Biochemist: The target is SprT-like domain-containing protein, with this sequence: MRDDKWLLARLDHLWSNHFSDVAQINPVFIRFGRYARLRFGSIRLDRKTKKTYIIISGMFKDGRFPQEIVDHTIAHELCHYAHGFSSPHKRLHKFPHEGGVIRRELEDRGLIHLYKAYREWIRGYRKELREYYRVGRYLHKR

The starting minibinder is: NEEERRLFGLSSEREARAFRKALAQDNDEALEVLAFSVADEDAEGEDDDEFAALSSEDLAELVEQYGIDPDEQ

The two are predicted to dock like this:
């Protein structure tokens, strides 16, 4: 099982190798959160302490999920940080995901392979979610 | 229901409605907003065993950029 120490090492690797121009102006923490099948990652700024928290789904503690998918999730949240969302950096966009801004950022930073791996993986994963949700709706008749 | 929302990491019925609509439409961009969220800064005293709720920016983005209105219908 992957742990928070492993996750921090991935954040440090990605930041130093692909986001080195993005200064860490405030404390930034990362950990695995609760198991979640849809919400893969989130970034939040605590306004009182000025700390940024990156939470990665506890589902990804399981090594059966490729490391590239976890790396993509972390890199996605770092894009938000760089764009000024949940971050003391200047806010660069009106909305966090507008106009394909995340894909473009990852591509510009040499991480398009993570985006492509995610896209391939998510197509299969979404197919499974649709099947699950359809069965669940039949069982939760109201 | 609440159990189902917790399994998917959704903090509210609004988020669950947005997820269902986006999934039914094969709306990749909307699903990405839900999957990789910017959380609400007003999370003071929030339950730490949950993902925090989507920010107003994420919710507005779903409506304005991707046509997903969780309150419609």
């Amino acid at each position: 099982m992957r742990d928070d120490k492993w996750l921090l090492a991935r954040l440090d690797h990605l930041w130093s190798n692909h986001f080195s121009d993005v200064a860490q102006i405030n404390p930034v923490f990362i950990r695995f959160g609760r198991y979640a099948r849809l919400r893969f990652g989130s970034i939040r700024l605590d306004r009182k302490t000025k700390k940024t928290y990156i939470i990665i789904s506890g589902m990804f503690k399981d090594g059966r999920f490729p490391q590239e998918i976890v790396d993509h999730t972390i890199a996605h949240e770092l894009c938000h940080y760089a764009h000024g969302f949940s971050s003391p950096h200047k806010r660069l966009h009106k909305f966090p995901h507008e106009g394909g801004v995340i894909r473009r950022e990852l591509e510009d930073r040499g991480l398009i392979h993570l985006y492509k791996a995610y896209r391939e993986w998510i197509r299969g994963y979404r197919k499974e979610l649709r099947e699950y949700y359809r069965v669940g709706r039949y069982l939760h008749k109201r | 229901n609440e159990e189902e929302r917790r399994l998917f990491g959704l903090s509210s019925e609004r988020e669950a409605r947005a997820f269902r609509k986006a999934l039914a439409q094969d709306n990749d961009e909307a699903l990405e907003v839900l999957a990789f969220s910017v959380a609400d800064e007003d999370a003071e005293g929030e339950d730490d065993d949950e993902f925090a709720a989507l920010s107003s920016e994420d919710l507005a983005e779903l409506v304005e950029q991707y046509g997903i209105d969780p309150d419609e219908q």

Structural biologist: All structures and outcomes here are computed predictions, with nothing measured in a lab.

Biochemist: What does L31R/D48G do to the binder?

Structural biologist: L31 rests against target R126, and D48 has a backbone hydrogen bond to target R31. Predicted affinity decreases. Glycine keeps that bond, but the new arginine sits beside R126, so charge repulsion may contribute.

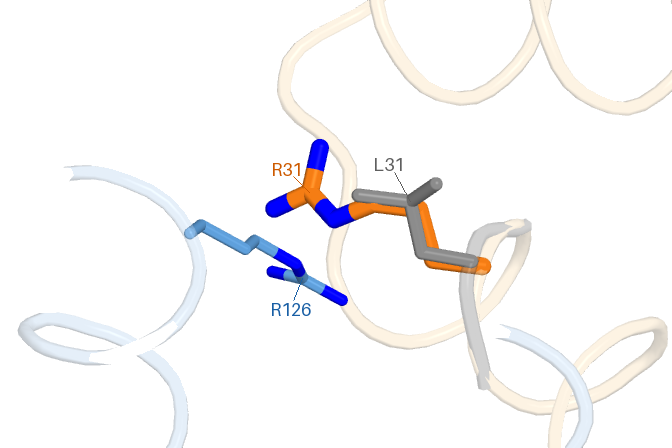
L31R beside target R126, with the old side chain gray, the new one orange and target residues blue. Here and below, any dashes link polar atoms that lie close in one sampled model; some don't hold up in repeat predictions, and the text doesn't count them.

Biochemist: And V38M, on the same parent?

Structural biologist: V38, in the binder's strand, nestles against target H80, F85 and P96. Predicted binding is weaker. Methionine trades H80 for target I43, and binder L34 and F36 each lose a hydrogen bond, suggesting the longer side chain fits poorly.

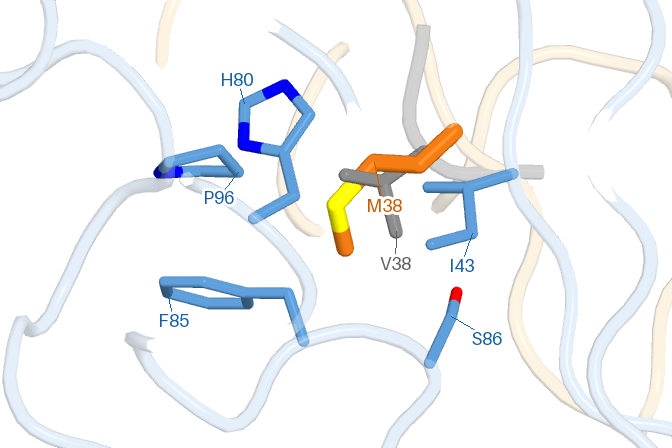
V38M among target I43, H80, F85 and P96.

Biochemist: What about E50G/Q65K?

Structural biologist: E50 forms a salt bridge with target R34, and Q65 touches target F95. The modelled interaction gets weaker. Glycine loses the bridge, while lysine contacts target F95 and E98. These contacts don't reveal which mutation is responsible.

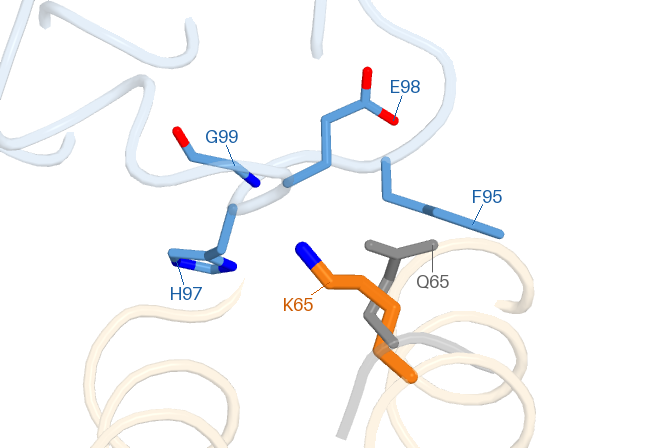
Q65K near target F95 and E98.

Biochemist: How does F8R/L34F/E44A/E64K fare?

Structural biologist: F8 lies among target R37, L38, L129, Y132 and Y133. L34's backbone bonds to target R39, while E44 and E64 pair with target K48 and K94. Predicted affinity decreases sharply, and the mutant cannot be placed reliably. Losing an aromatic anchor and adding positive charge against a basic surface could both hurt.

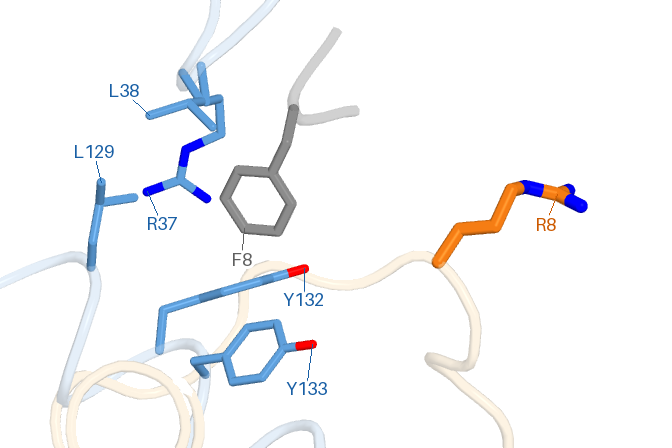
F8R overlaid on the parent's pose, with target L38, L129, Y132 and Y133.

Biochemist: And L34W/S37E/E41F/E50W?

Structural biologist: L34 and S37 contact target R39, and S37 also pairs with the backbone of target G41 and I43. E41 touches target R47, and E50 bridges to target R34. Predicted binding is weaker. Binder E37 gains salt bridges to target R39 and R44, and F41 adds contacts, but L7 and F8 lose backbone pairing. Those losses may outweigh the gains.

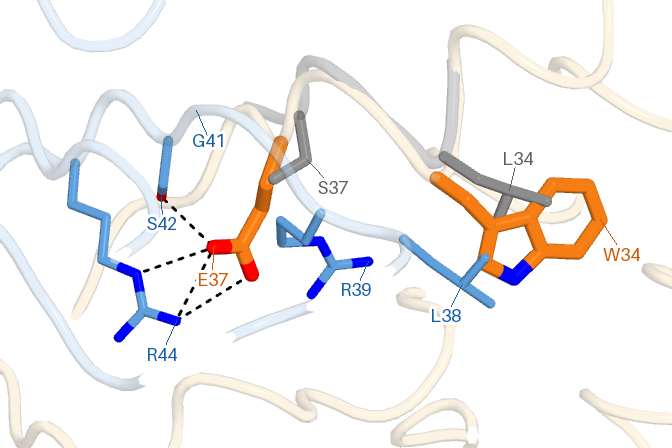
S37E/L34W near target L38, R39, S42 and R44.

Biochemist: What happens with F19S?

Structural biologist: F19, in the binder's second helix, leans on target L38 and Y133. Predicted affinity is essentially unchanged, so the parent stays. Serine only grazes L38, suggesting the ring is dispensable.

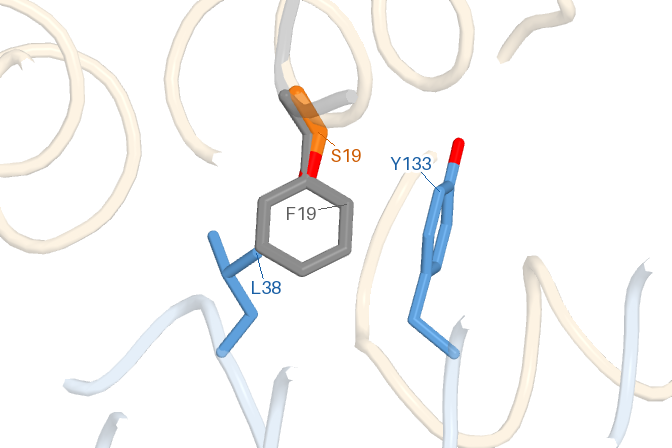
F19S with target L38 and Y133.

Biochemist: And L7E/F19V/L34Y/E61L?

Structural biologist: F19 and L34 sit as before. L7 touches target Y35, R37 and Y132, and E61 hydrogen-bonds to target H97 and E98. The modelled interaction gets much weaker. Binder E7 exchanges packing for polar bonds to R37 and Y132, while L61 touches H97 without hydrogen bonding. Either loss could matter.

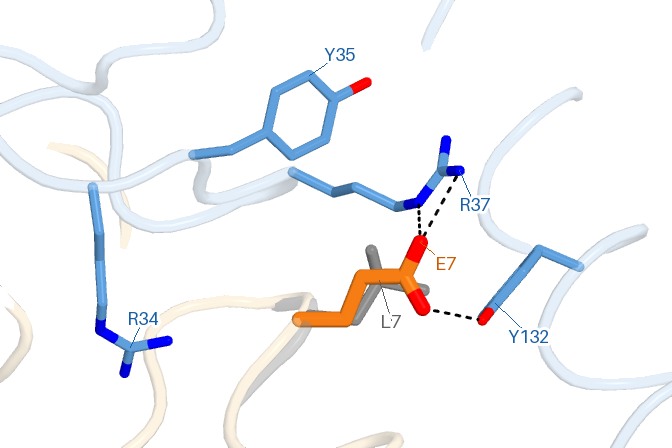
L7E near target Y35, R37 and Y132.

Biochemist: What about L23A/E61V?

Structural biologist: L23 lies against target R130, while E61 holds the target loop from F95 to E98. Predicted affinity decreases. Alanine makes no lasting contact and valine keeps only F95, so both sites may contribute.

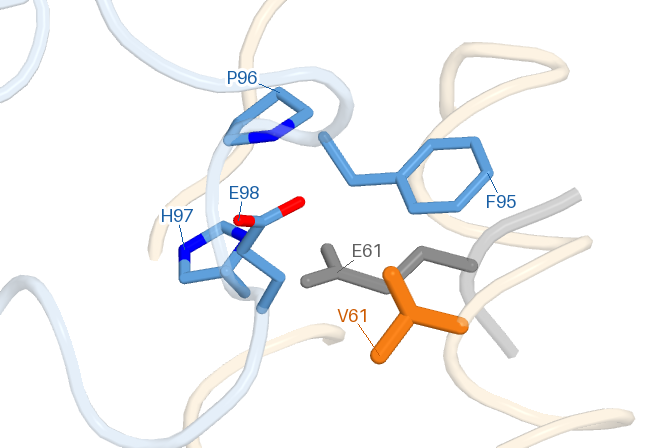
E61V beside target F95, P96, H97 and E98.

Biochemist: How about R6L/F19H?

Structural biologist: R6 contacts target R34 despite their like charges, and F19 meets target L38 and Y133. Predicted binding is far weaker. No dependable arrangement emerges, so contacts can't explain it, and tolerating serine at binder position 19 needn't mean tolerating histidine.

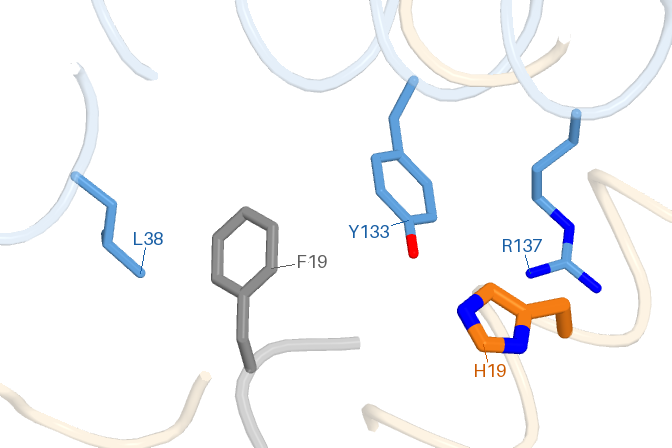
F19H overlaid on the parent's pose, with target L38, Y133 and R137.

Biochemist: And E41P/G45P?

Structural biologist: Both sit in the binder's long loop, where E41 touches target R47 and G45 has no regular partner. Predicted affinity increases, and this mutant becomes the parent. P41 keeps the R47 contact, P45 stays free, and binder S37 gains a hydrogen bond to target S42. The prolines may stiffen the loop in a useful shape.

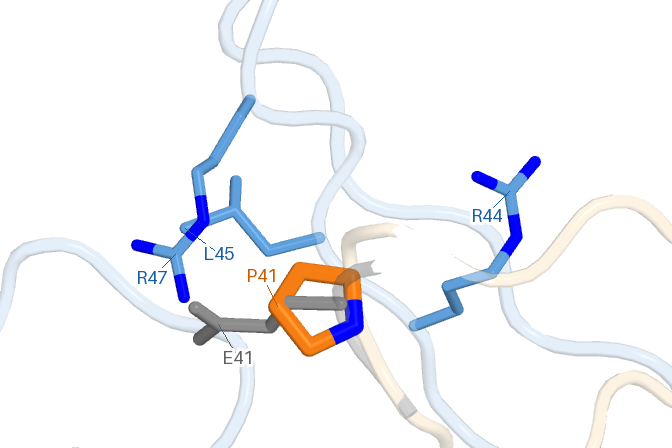
E41P near target R44, L45 and R47.

Biochemist: What does E61P do?

Structural biologist: E61, in the binder's fourth helix, still hydrogen-bonds to target H97 and E98. The modelled interaction gets weaker. Proline touches only target F95. It may strain the helix, but losing those bonds is the feature shared with the leucine and valine mutants.

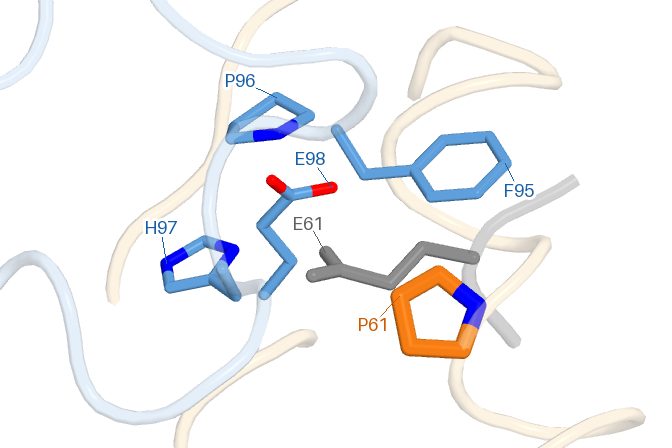
E61P beside target F95, H97 and E98.

Biochemist: And R6I/L31Q/A35F/D49Y?

Structural biologist: R6 and D49 contact target R34, D49 also bridges to target R31, L31 meets target R126, and A35 lies against target F40. There is a large decrease in predicted affinity. The binder shifts: I6 and Y49 disengage, Q31 hydrogen-bonds to R126, and F35 reaches target L38 and I122. Added bulk and the lost bridge are plausible causes.

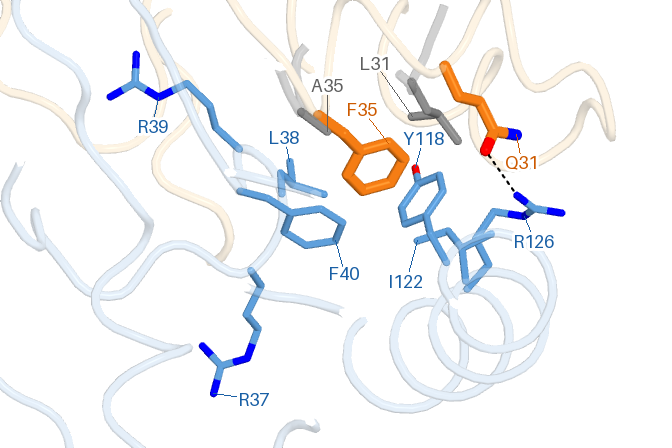
A35F/L31Q among target L38, F40, I122 and R126.

Biochemist: What about E15N/D40G?

Structural biologist: E15 forms a salt bridge with target R39, and D40 just brushes target R44. Predicted binding is much weaker. The bridge disappears, glycine makes no steady contact, and binder F8 loses part of its hold. E15 may position R39, though a looser loop could also contribute.

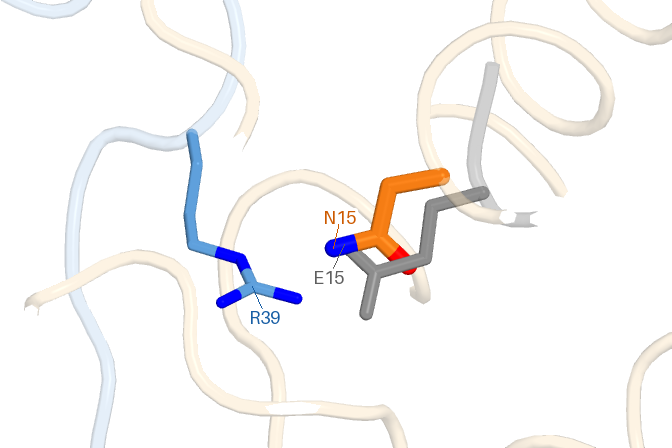
E15N beside target R39.

Biochemist: How does S37R/E64W fare?

Structural biologist: S37 touches target R39 and bonds to target S42, while E64 pairs with target K94. Predicted affinity decreases steeply. Arginine keeps the strand pairing but probably repels R39, whose bridge to binder E15 is lost. Tryptophan also gives up the K94 bridge.

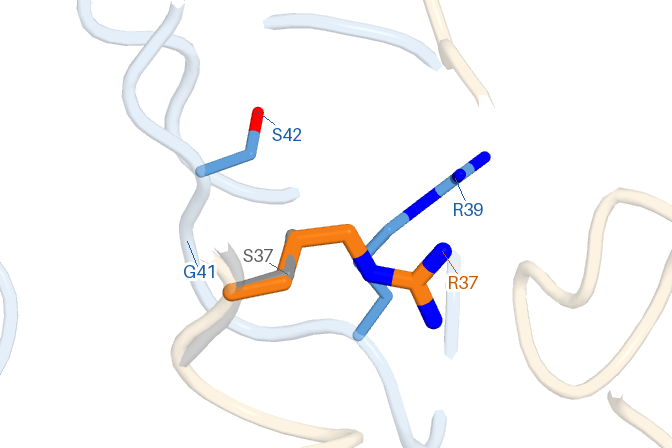
S37R near target R39, G41 and S42.

Biochemist: And E50A?

Structural biologist: E50, in the binder's long loop, bridges to target R34. Predicted binding is stronger, making this the new parent. Alanine hardly reaches R34, but binder E46 now pairs with it. The loop may settle better with that exchange, which doesn't appear in the mutants with glycine or tryptophan here.

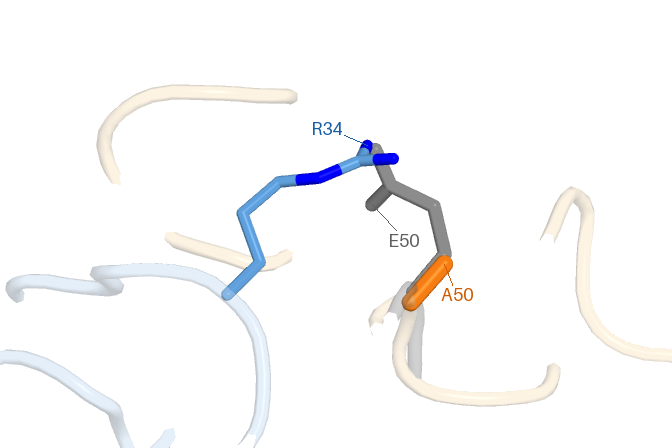
E50A beside target R34.

Biochemist: What happens with F36Y/S37T/A52K/E57D?

Structural biologist: F36 fills a pocket of target F40, H72, T73, H76 and Y118. S37 and A52 bond to target R39, and E57 pairs with target R91. The modelled interaction gets far weaker. Tyrosine adds a hydrogen bond to H72, threonine keeps the strand pairing and aspartate keeps the bridge. Lysine approaches target R44, so repulsion is one possible cause.

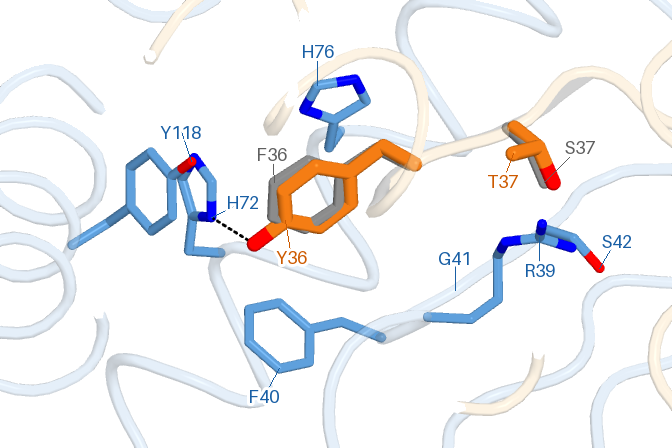
F36Y/S37T among target R39, F40, H72, H76 and Y118.

Biochemist: And F8I/F19V/L31D/D48Q?

Structural biologist: F8 and F19 both contact target L38 and L129, L31 meets target R126, and D48 bonds to target R31. Predicted affinity decreases greatly, leaving the binder's placement uncertain. Both mutants lacking F8 behave this way, which suggests an anchoring role without isolating it.

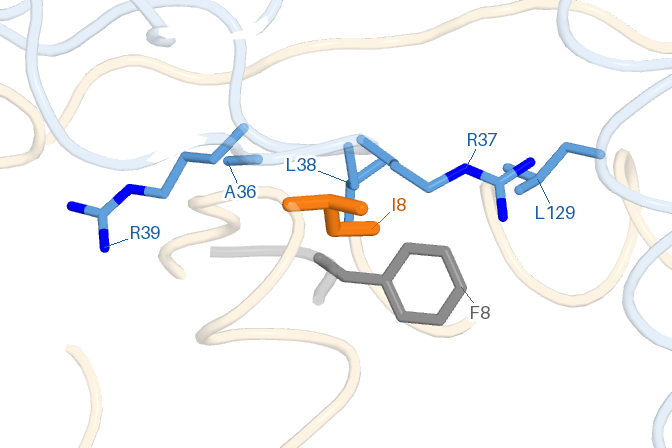
F8I overlaid on the parent's pose, with target R37, L38, R39 and L129.

Biochemist: What about D28E/F51L?

Structural biologist: D28 pairs with target R126, and F51 covers target A36, R39, G41, S42, I55 and S57. Predicted binding is weaker. Glutamate preserves the bridge, whereas leucine loses A36 and S42, so poorer coverage seems the likelier cause.

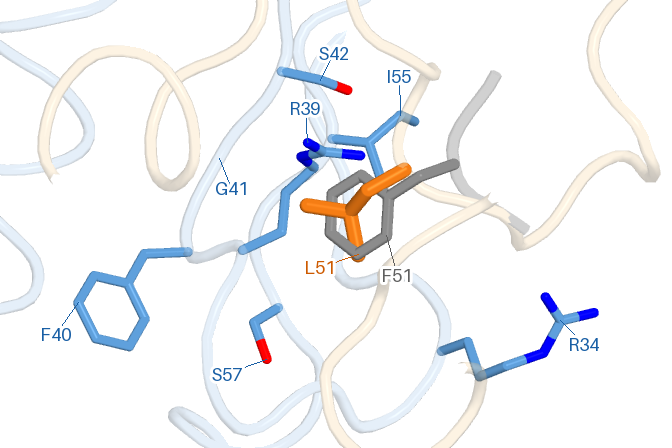
F51L against target R39, G41, S42, I55 and S57.

Biochemist: And D28E/D48E/L59W/Q65E?

Structural biologist: D28 pairs with target R126, D48's backbone bonds to target R31, Q65 touches target F95, and L59 has no stable target contact. Predicted affinity increases, and all four mutations are kept. Binder E28 bridges to both target R126 and R130, E48 gains a salt bridge to R31, E65 stays on F95, and W59 remains off the interface. Longer acidic side chains may reach the arginines better, though no single mutation can be credited.

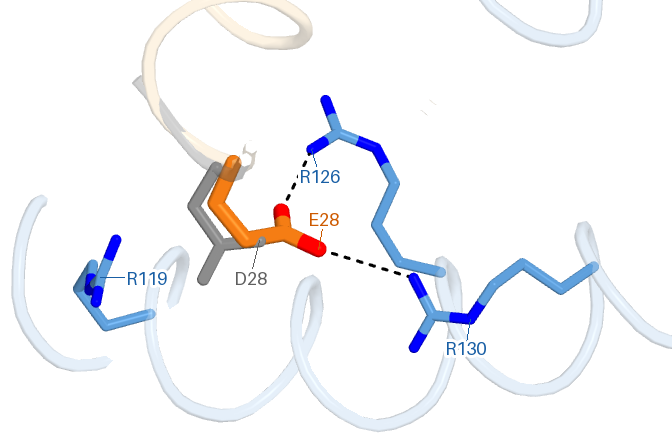
D28E near target R119, R126 and R130.

Biochemist: Which design is best overall?

Structural biologist: The one carrying D28E/E41P/G45P/D48E/E50A/L59W/Q65E. Its interface is confidently modelled, and its predicted binding is far stronger than the starting design's. Its sequence is: NEEERRLFGLSSEREARAFRKALAQDNEEALEVLAFSVADPDAEPEDEDAFAALSSEDWAELVEEYGIDPDEQ

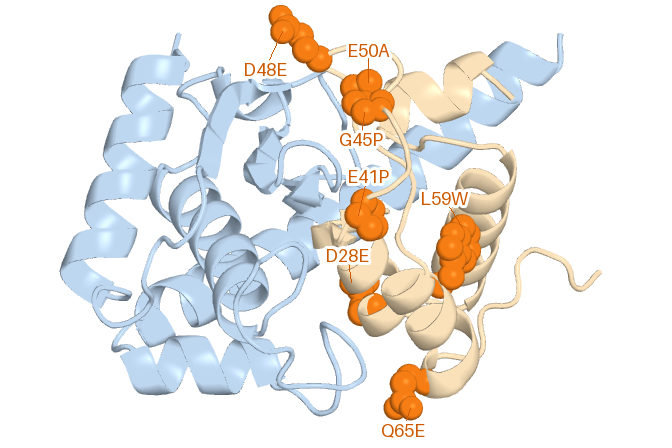
The whole final complex, with the target pale blue, the binder pale orange and side chains that differ from the start as orange spheres.

Biochemist: So what does this target want from a binder?

Structural biologist: The predictions favor binder residues 35 to 39 pairing with the target's backbone from F40 to I43, with small side chains at A35 and S37, phenylalanine at 36 and compact valine at 38. Around that core, they favor aromatic rings at binder F8 and F51 and leucines at 7 and 31, while F19 can give way to serine. Many of these preferences rest on combined mutations, so they are tentative.

The target surface is rich in arginine, and the models favor acidic binder residues facing it: E15 for target R39, E28 for target R126 and R130, and E46 to D49 for target R31 and R34, in a loop with prolines at 41 and 45 and alanine at 50. They also favor binder E61 hydrogen-bonding to target H97 and E98. They argue against removing those bonds, crowding the strand, or adding positive charge beside target R39, R44 or R126.